Changing a minibinder against an AraC/XylS-type domain

The target is an HTH araC/xylS-type domain-containing protein from a Clostridiales bacterium.

Target sequence: MRTALSRCINNINEKYKENLTARDMADRFNISYSYFSRMFKRLTGRSFCQYLNSIRIAEAEKLLVTTDMTITAIAMETGFCDTCHLIVKFKEEKGTTPMGFRKTYAQDNQVNRFLDAE

Starting minibinder: MSILEFVNRSDGTMIIQAELSDDIWTVEARTDKGVLLVELTERELKRAIRELLENGYEVFVFRHGDRMEVFVAKQ

Computed backbone of the complex, before any changes:
Amino acid sequence: MRTALSRCINNINEKYKENLTARDMADRFNISYSYFSRMFKRLTGRSFCQYLNSIRIAEAEKLLVTTDMTITAIAMETGFCDTCHLIVKFKEEKGTTPMGFRKTYAQDNQVNRFLDAE
Amino acid sequence: MSILEFVNRSDGTMIIQAELSDDIWTVEARTDKGVLLVELTERELKRAIRELLENGYEVFVFRHGDRMEVFVAKQ
Repeated sequence: MRTALSRCINNINEKYKENLTARDMADRFNISYSYFSRMFKRLTGRSFCQYLNSIRIAEAEKLLVTTDMTITAIAMETGFCDTCHLIVKFKEEKGTTPMGFRKTYAQDNQVNRFLDAE
Repeated sequence: MSILEFVNRSDGTMIIQAELSDDIWTVEARTDKGVLLVELTERELKRAIRELLENGYEVFVFRHGDRMEVFVAKQ
């Protein structure tokens, strides 16, 4: 399971844009859905769905700060089924909407402050 | 492998998530090629970021206490 978990994590990093499910992973490893779900949460601290969404949110954050893509385009690019789904999950994870994040955080790049401190 | 070498092997974009504990940054860098895990002092992390800027990457830094997110893109 531990080596299989590493392969599972790699698979998620490669395919987070696709419709991946815990059942797909359990089938790939020839184990029950219940066993996979319990082991995944025990080993990672998160459900499969929570983990997948966290990867998608990190990618969405990157696009919000590094591009001018619309929120709709970002949802499509990061594997959310629609813009509303991105907005709900982004707010759950980051405490603000994607638009709010872009307005405040993306405009306040701290790179020079970080480099110049001490 | 350095953070610069890691992003150079990639499509030119990278997400860094770092956490500070006991004066050491635990850095997780993700690209389309995988994940690089390193422990860096703040001086070393600043040097890595300067190297990225010097090599034509855009770098965005967002720090929240002992956690930091860094987004890297090739211009």

All structures and binding effects described here are inferred by computation, and none has been measured.

Round 1. What happens with N8E + V61L, in the binder's first helix and fourth strand? Prediction: computed binding is about the same. Binder position 8 has no steady target contact either way. Leu61 keeps valine's backbone hydrogen bonds to target Asn109 and Gln110, and its longer side chain also reaches Phe114, while binder Phe62 loses touch with target Asn109. The starting design remains the running best.

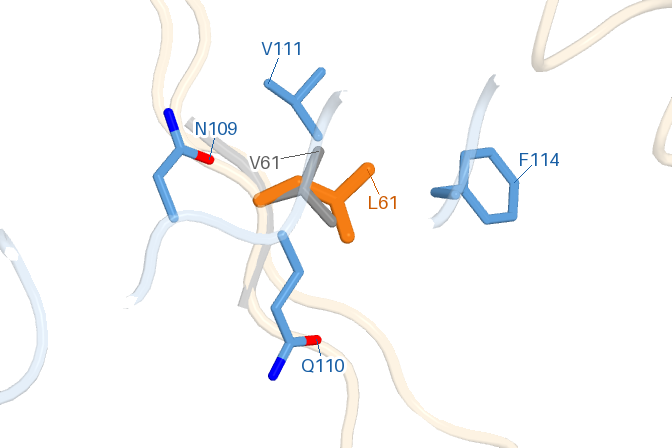
V61L beside target Asn109, Gln110, Val111 and Phe114, with the old side chain gray, the new one orange and target residues blue. These views use one predicted model apiece and draw its polar contacts as dashes; the description keeps to bonds found in a majority of the models.

Round 2. How does the design fare with K46L + R50W + V59Y + A73L? Prediction: it is strongly disfavored by the calculation, and the changes are dropped. In the running best, Lys46 and Arg50 of the second helix lie against target Leu115 and hydrogen-bond to the backbone near the target's C-terminus. The variant cannot be placed reliably on the target. Losing those long, flexible donors may matter, though four simultaneous changes leave the cause open.

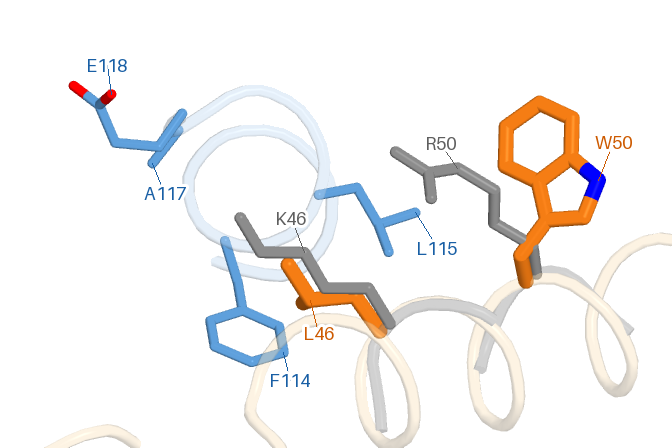
K46L and R50W, overlaid on the earlier design's pose, near target Phe114, Leu115, Ala117 and Glu118.

Round 3. What does I15V + E42I + V59F + F60Y do? Prediction: computed binding goes down sharply, so the running best stands. Binder Ile15 normally rests on target Ala58, Glu59 and Lys62, while binder Glu42, Val59 and Phe60 meet target Phe114, Val111 and Val65, respectively. No convincing complex emerges for the variant. Trimming the first-strand isoleucine while enlarging neighboring fourth-strand residues could spoil the fit.

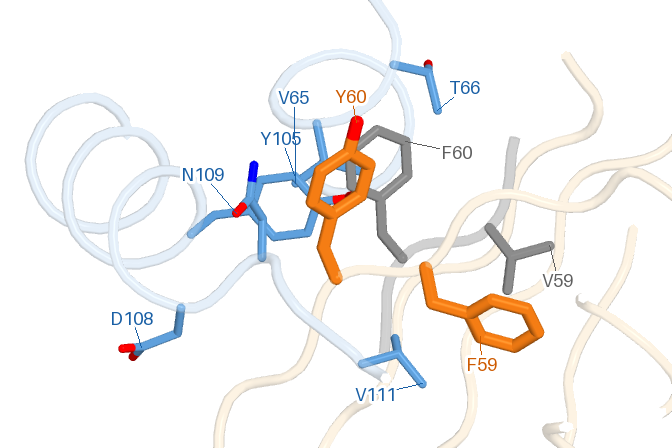
F60Y and V59F with target Val65, Thr66, Asn109 and Val111.

Round 4. What about R63D + E69L, on the binder's fourth and fifth strands? Prediction: the pair is far inferior by the score and is discarded. Binder Arg63 bonds to target Gln110 through its backbone, and binder Glu69 forms a salt bridge with target Lys94 while sitting near the like-charged Glu61. Leucine cannot make that bridge, and aspartate reverses the charge at 63. Either might contribute, but the new binding geometry is too uncertain to tell.

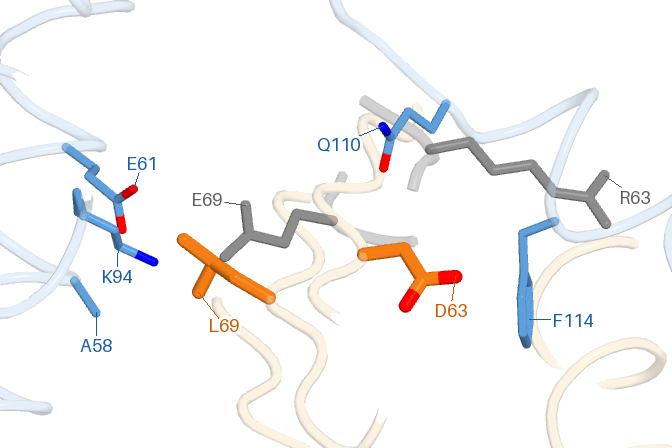
E69L and R63D among target Glu61, Lys94, Gln110 and Phe114.

Round 5. Where does T13V + R30N, on the first two strands, lead? Prediction: predicted affinity is much lower, and neither change stays. Binder Thr13 hydrogen-bonds to target Lys62, and binder Arg30 bonds to target Asn13 while leaning on Ile55. The variant has no dependable placement. Valine lacks threonine's hydroxyl and asparagine lacks arginine's reach, so both polar links are plausibly at risk.

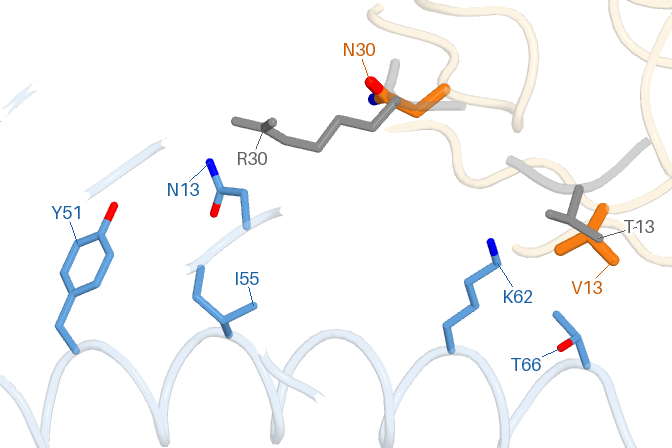
R30N and T13V near target Asn13, Ile55 and Lys62.

Round 6. How does the second helix take R50Y + L53H? Prediction: the variant underperforms in silico and is set aside. Binder Arg50 had bonded to the backbone of target Leu115, and binder Leu53 had only grazed target Val111 and Leu115. The new contacts cannot be read with confidence. Tyrosine may miss the backbone bond, and histidine may be too polar for this hydrophobic edge.

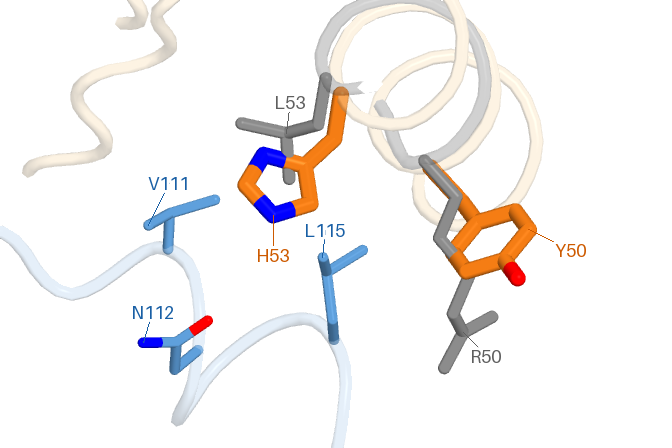
R50Y and L53H beside target Val111, Asn112 and Leu115.

Round 7. What follows from F60L + R63H, both in the fourth strand? Prediction: computed binding goes down steeply, leaving the running best in place. Binder Phe60 spreads its ring across target Val65, Thr66 and Asn109, a surface leucine may cover less well. Binder Arg63 uses its backbone to bond with target Gln110, which histidine could do in principle, but the variant yields no trustworthy arrangement in which to check.

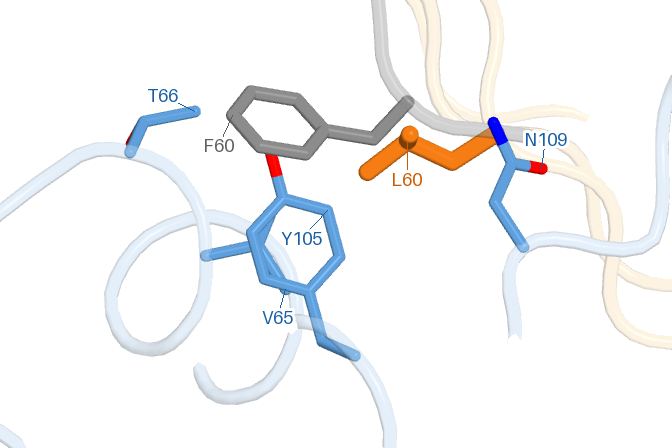
F60L with target Val65, Thr66, Tyr105 and Asn109.

Round 8. And if the two histidines are paired, as L53H + R63H? Prediction: this design is disfavored by the calculation and is not kept. Its position on the target is unresolved, as is the fate of binder Leu53's light touch and Arg63's backbone bond. The setback is smaller than in round 7, which shares R63H, suggesting that F60L costs more than L53H in this setting.

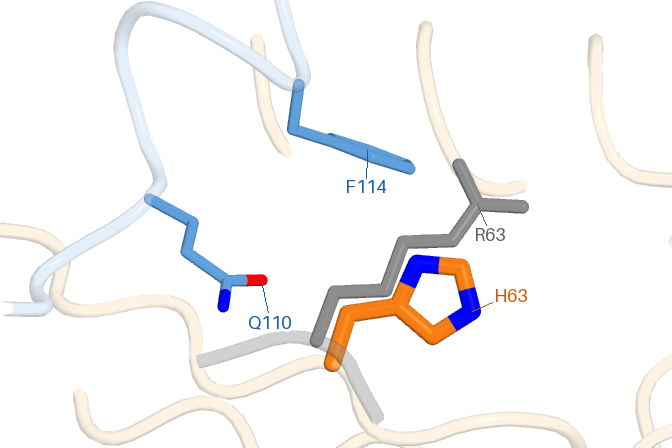
R63H near target Gln110 and Phe114.

Round 9. What is the effect of R30K + L45F? Prediction: predicted affinity is far lower, so both are dropped. Binder Arg30 had reached target Asn13 and Ile55, and binder Leu45, in the second helix, had sat against target Phe114. No reliable complex is found afterward. Lysine keeps the charge but loses arginine's branched donor group, while phenylalanine could crowd the target's ring. Preserving chemical class does not guarantee a fit.

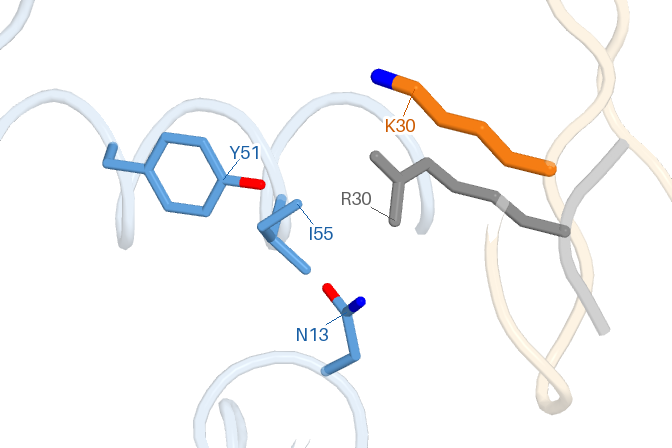
R30K beside target Asn13, Tyr51 and Ile55.

Round 10. How does I15L + L45Y + L53K + F60Y compare? Prediction: it underperforms in silico by a wide margin, and the running best holds. The original binder residues offer nonpolar surfaces to the target: Ile15 to Ala58, Leu45 to Phe114, Leu53 faintly to Leu115, and Phe60 to Val65. Two hydroxyls and a charge may be awkward to bury there, although the variant's uncertain placement leaves that a guess.

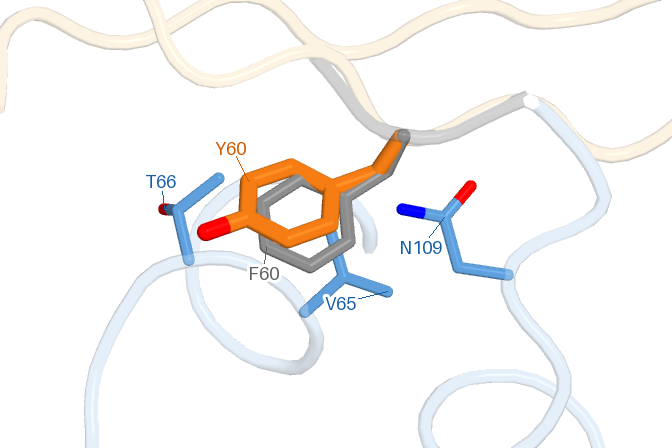
F60Y, superimposed on the earlier design's pose, with target Val65, Thr66 and Asn109.

Round 11. What comes of E42A + V59I? Prediction: the result is greatly inferior by the score and is rejected. Binder Glu42 lies against target Phe114, and binder Val59 touches target Val111 while its backbone bonds to Asn109. The variant settles into no clear binding mode. Alanine may leave the target's ring less covered, or isoleucine's extra carbon may push the fourth strand out of position.

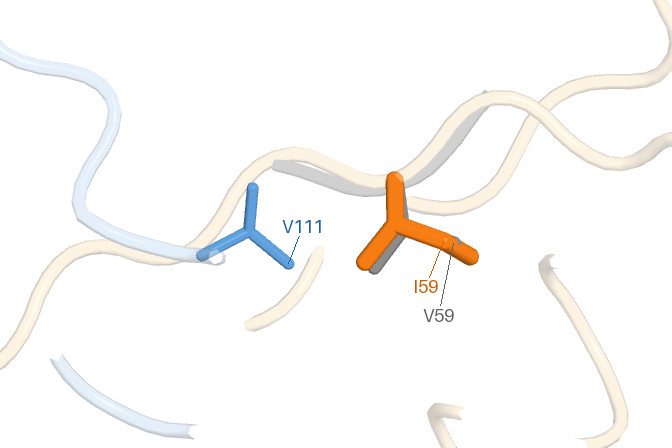
V59I next to target Val111.

Round 12. What does the fourth strand make of E58R + V61L? Prediction: computed binding goes up, and this becomes the running best. Binder Glu58 had no steady partner, whereas Arg58 hydrogen-bonds to the backbone of target Thr66. Binder Leu61 again keeps its backbone bonds and extends to target Phe114. Since V61L brought no net gain alongside N8E, the arginine is the likelier contributor, though it is not tested alone.

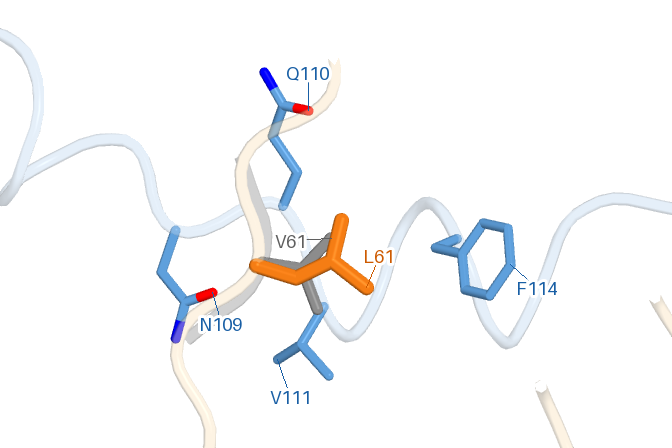
V61L with target Asn109, Gln110, Val111 and Phe114.

Round 13. How does trading a lysine and a phenylalanine, K46F + F60K, turn out? Prediction: the calculation heavily disfavors the swap, which is not retained. The side chain of Phe46 cannot supply binder Lys46's hydrogen bonds to the backbone of target Phe114 and Ala117. Binder Lys60 would put a charge where a ring had covered target Val65 and Thr66. Both are plausible costs, with no credible bound structure to separate them.

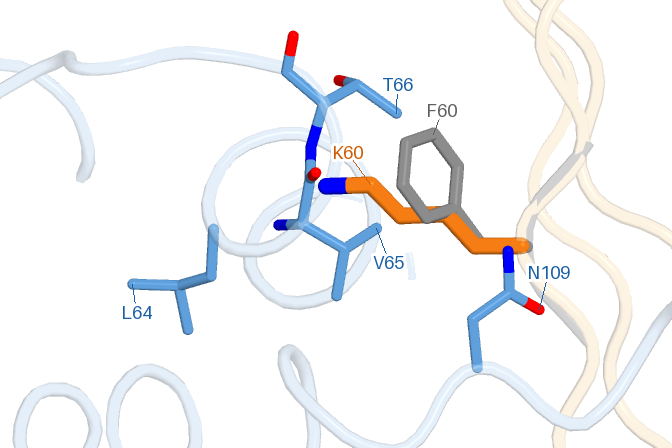
F60K, laid over the earlier design's pose, near target Leu64, Val65, Thr66 and Asn109.

Round 14. What happens with L45K + F71H? Prediction: predicted affinity is much lower, and the running best is unchanged. Binder Leu45 had contacted target Phe114, while binder Phe71, on the fifth strand, had lain across target Glu61, Lys62 and Val65. The variant's contacts remain undetermined. Both replacements are more polar, and probably harder to strip of water against these surfaces.

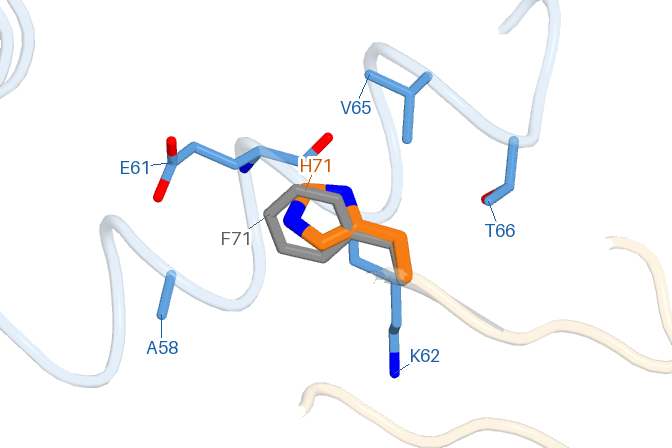
F71H, overlaid on the earlier design's pose, beside target Glu61, Lys62 and Val65.

Round 15. What about F60L + F62K? Prediction: computed binding goes far down, so the pair is left behind. The binder's two fourth-strand rings both touch target Val65, and Phe62 also meets target Tyr105 and Ala106. With them replaced, the binder finds no well-defined position. A smaller side chain and a charged one likely make a poor substitute for that broad nonpolar face.

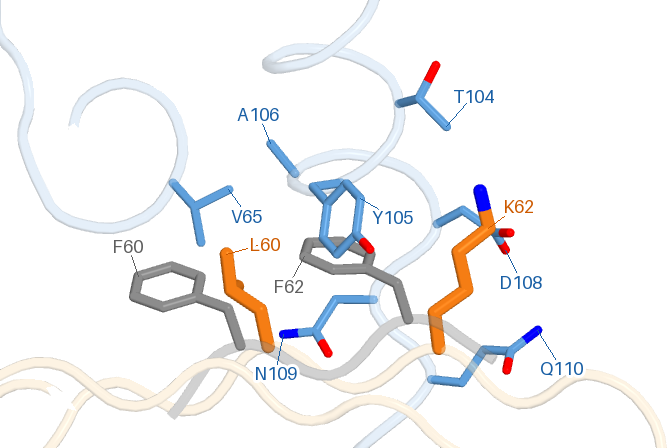
F62K and F60L among target Val65, Tyr105, Ala106 and Asn109.

Round 16. Where does T13S + D32N take the design? Prediction: it outperforms the running best in silico and replaces it. Binder Ser13 gives up threonine's packing on target Lys62 but keeps the hydrogen bond, which valine in round 5 could not offer. Binder Arg30 regains its starting contact with target Ile55. D32N removes a charge from a binder loop without making a steady contact. These shifts do not clearly explain the gain.

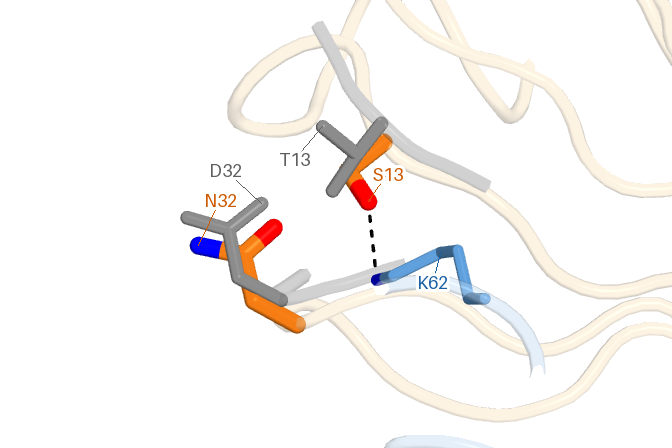
T13S and D32N, shown with target Lys62.

Round 17. What does M1P + A48S do, at the binder's N-terminus and in its second helix? Prediction: the design is about level by the score, and neither change is carried forward. These positions have no steady contact with the target before or after. Elsewhere, binder His64 gains a hydrogen bond to target Tyr105, with no evident computed benefit.

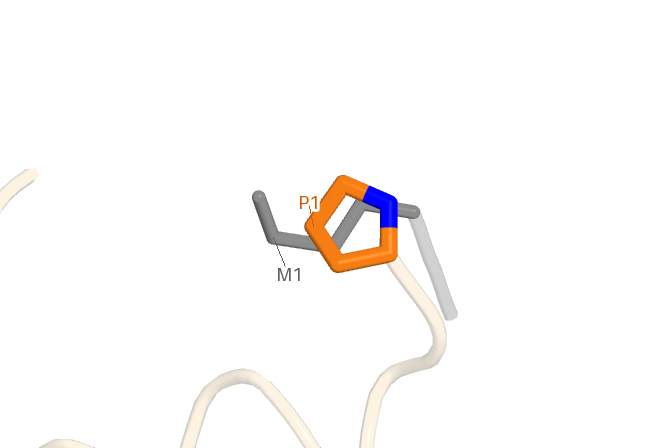
M1P, with no target residue close enough to be drawn.

Round 18. How does V7L + D23G + L52I + A73V fare? Prediction: predicted affinity is higher, and all four enter the running best. On the binder's fifth strand, Ala73 touched only target Thr66, whereas the branched Val73 also reaches Lys62. Fuller packing is a reasonable explanation. The other three changes, in the helices and a loop, make no steady target contact but could act through the binder's fold.

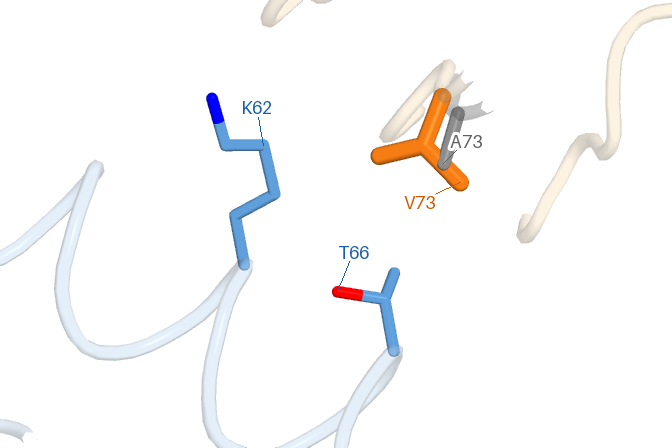
A73V beside target Lys62 and Thr66.

Round 19. What results from N32T + F60W + M68S + E69N? Prediction: computed binding is essentially unchanged, so the running best stays. Binder Trp60 covers the same target residues as Phe60. Binder Asn69 trades the salt bridge to target Lys94 for a hydrogen bond to Glu61, removing a like-charge pairing, and binder Gln17 picks up target Ser54 and Ala58. Meanwhile, binder position 68 leaves target Phe114, position 32 stops brushing target Glu14, and binder Phe71 and Val73 lose packing. Gains and losses may cancel.

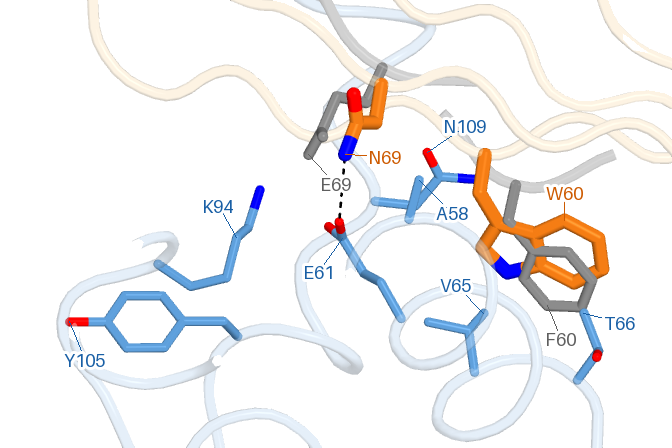
F60W and E69N with target Glu61, Val65, Thr66, Lys94 and Asn109.

The best design overall comes from round 18 and carries V7L + T13S + D23G + D32N + L52I + E58R + V61L + A73V. Its predicted affinity is far higher than the starting design's, and its interface is modelled with confidence.

Final sequence: MSILEFLNRSDGSMIIQAELSDGIWTVEARTNKGVLLVELTERELKRAIREILENGYRVFLFRHGDRMEVFVVKQ

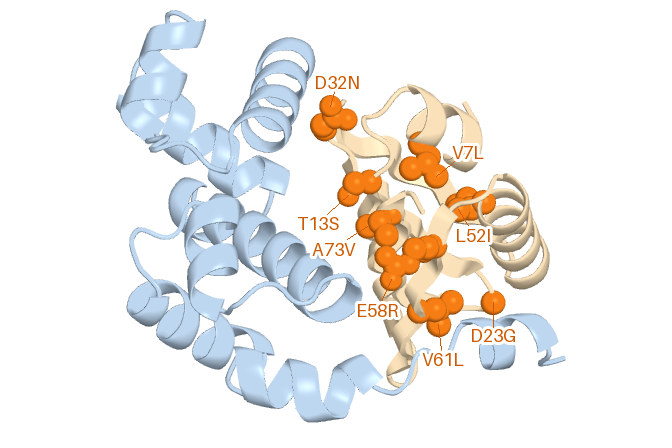
The final complex, with the target pale blue, the binder pale orange and side chains that differ from the start as orange spheres.

So what does this target want? The predictions favor nonpolar cover for two patches. One, around target Lys62, Val65 and Thr66, is met by binder Ile15, Phe60, Phe62, Phe71 and Val73. The other, target Val111, Phe114 and Leu115, is met by binder Leu45, Ile49, Val59, Leu61 and Met68, with Glu42 alongside. At binder position 60, tryptophan appears tolerated, while leucine, tyrosine and lysine occur only in strongly disfavored combinations.

The favored designs also keep their polar links. The binder's fourth-strand backbone bonds to target Asn109 and Gln110, long basic side chains at binder positions 46 and 50 reach the target's C-terminal backbone, and a small hydroxyl residue at 13 meets target Lys62. Binder Arg30 stays against target Ile55. Binder Arg58 accompanies a computed gain, though its bond to target Thr66 is not among the final model's steady contacts.

The predictions argue against putting charged or polar groups in place of binder Leu45 and the interface phenylalanines, replacing Arg30, Lys46 or Arg50, or enlarging Val59. Because every round combines changes, these are patterns across designs rather than verdicts on single residues.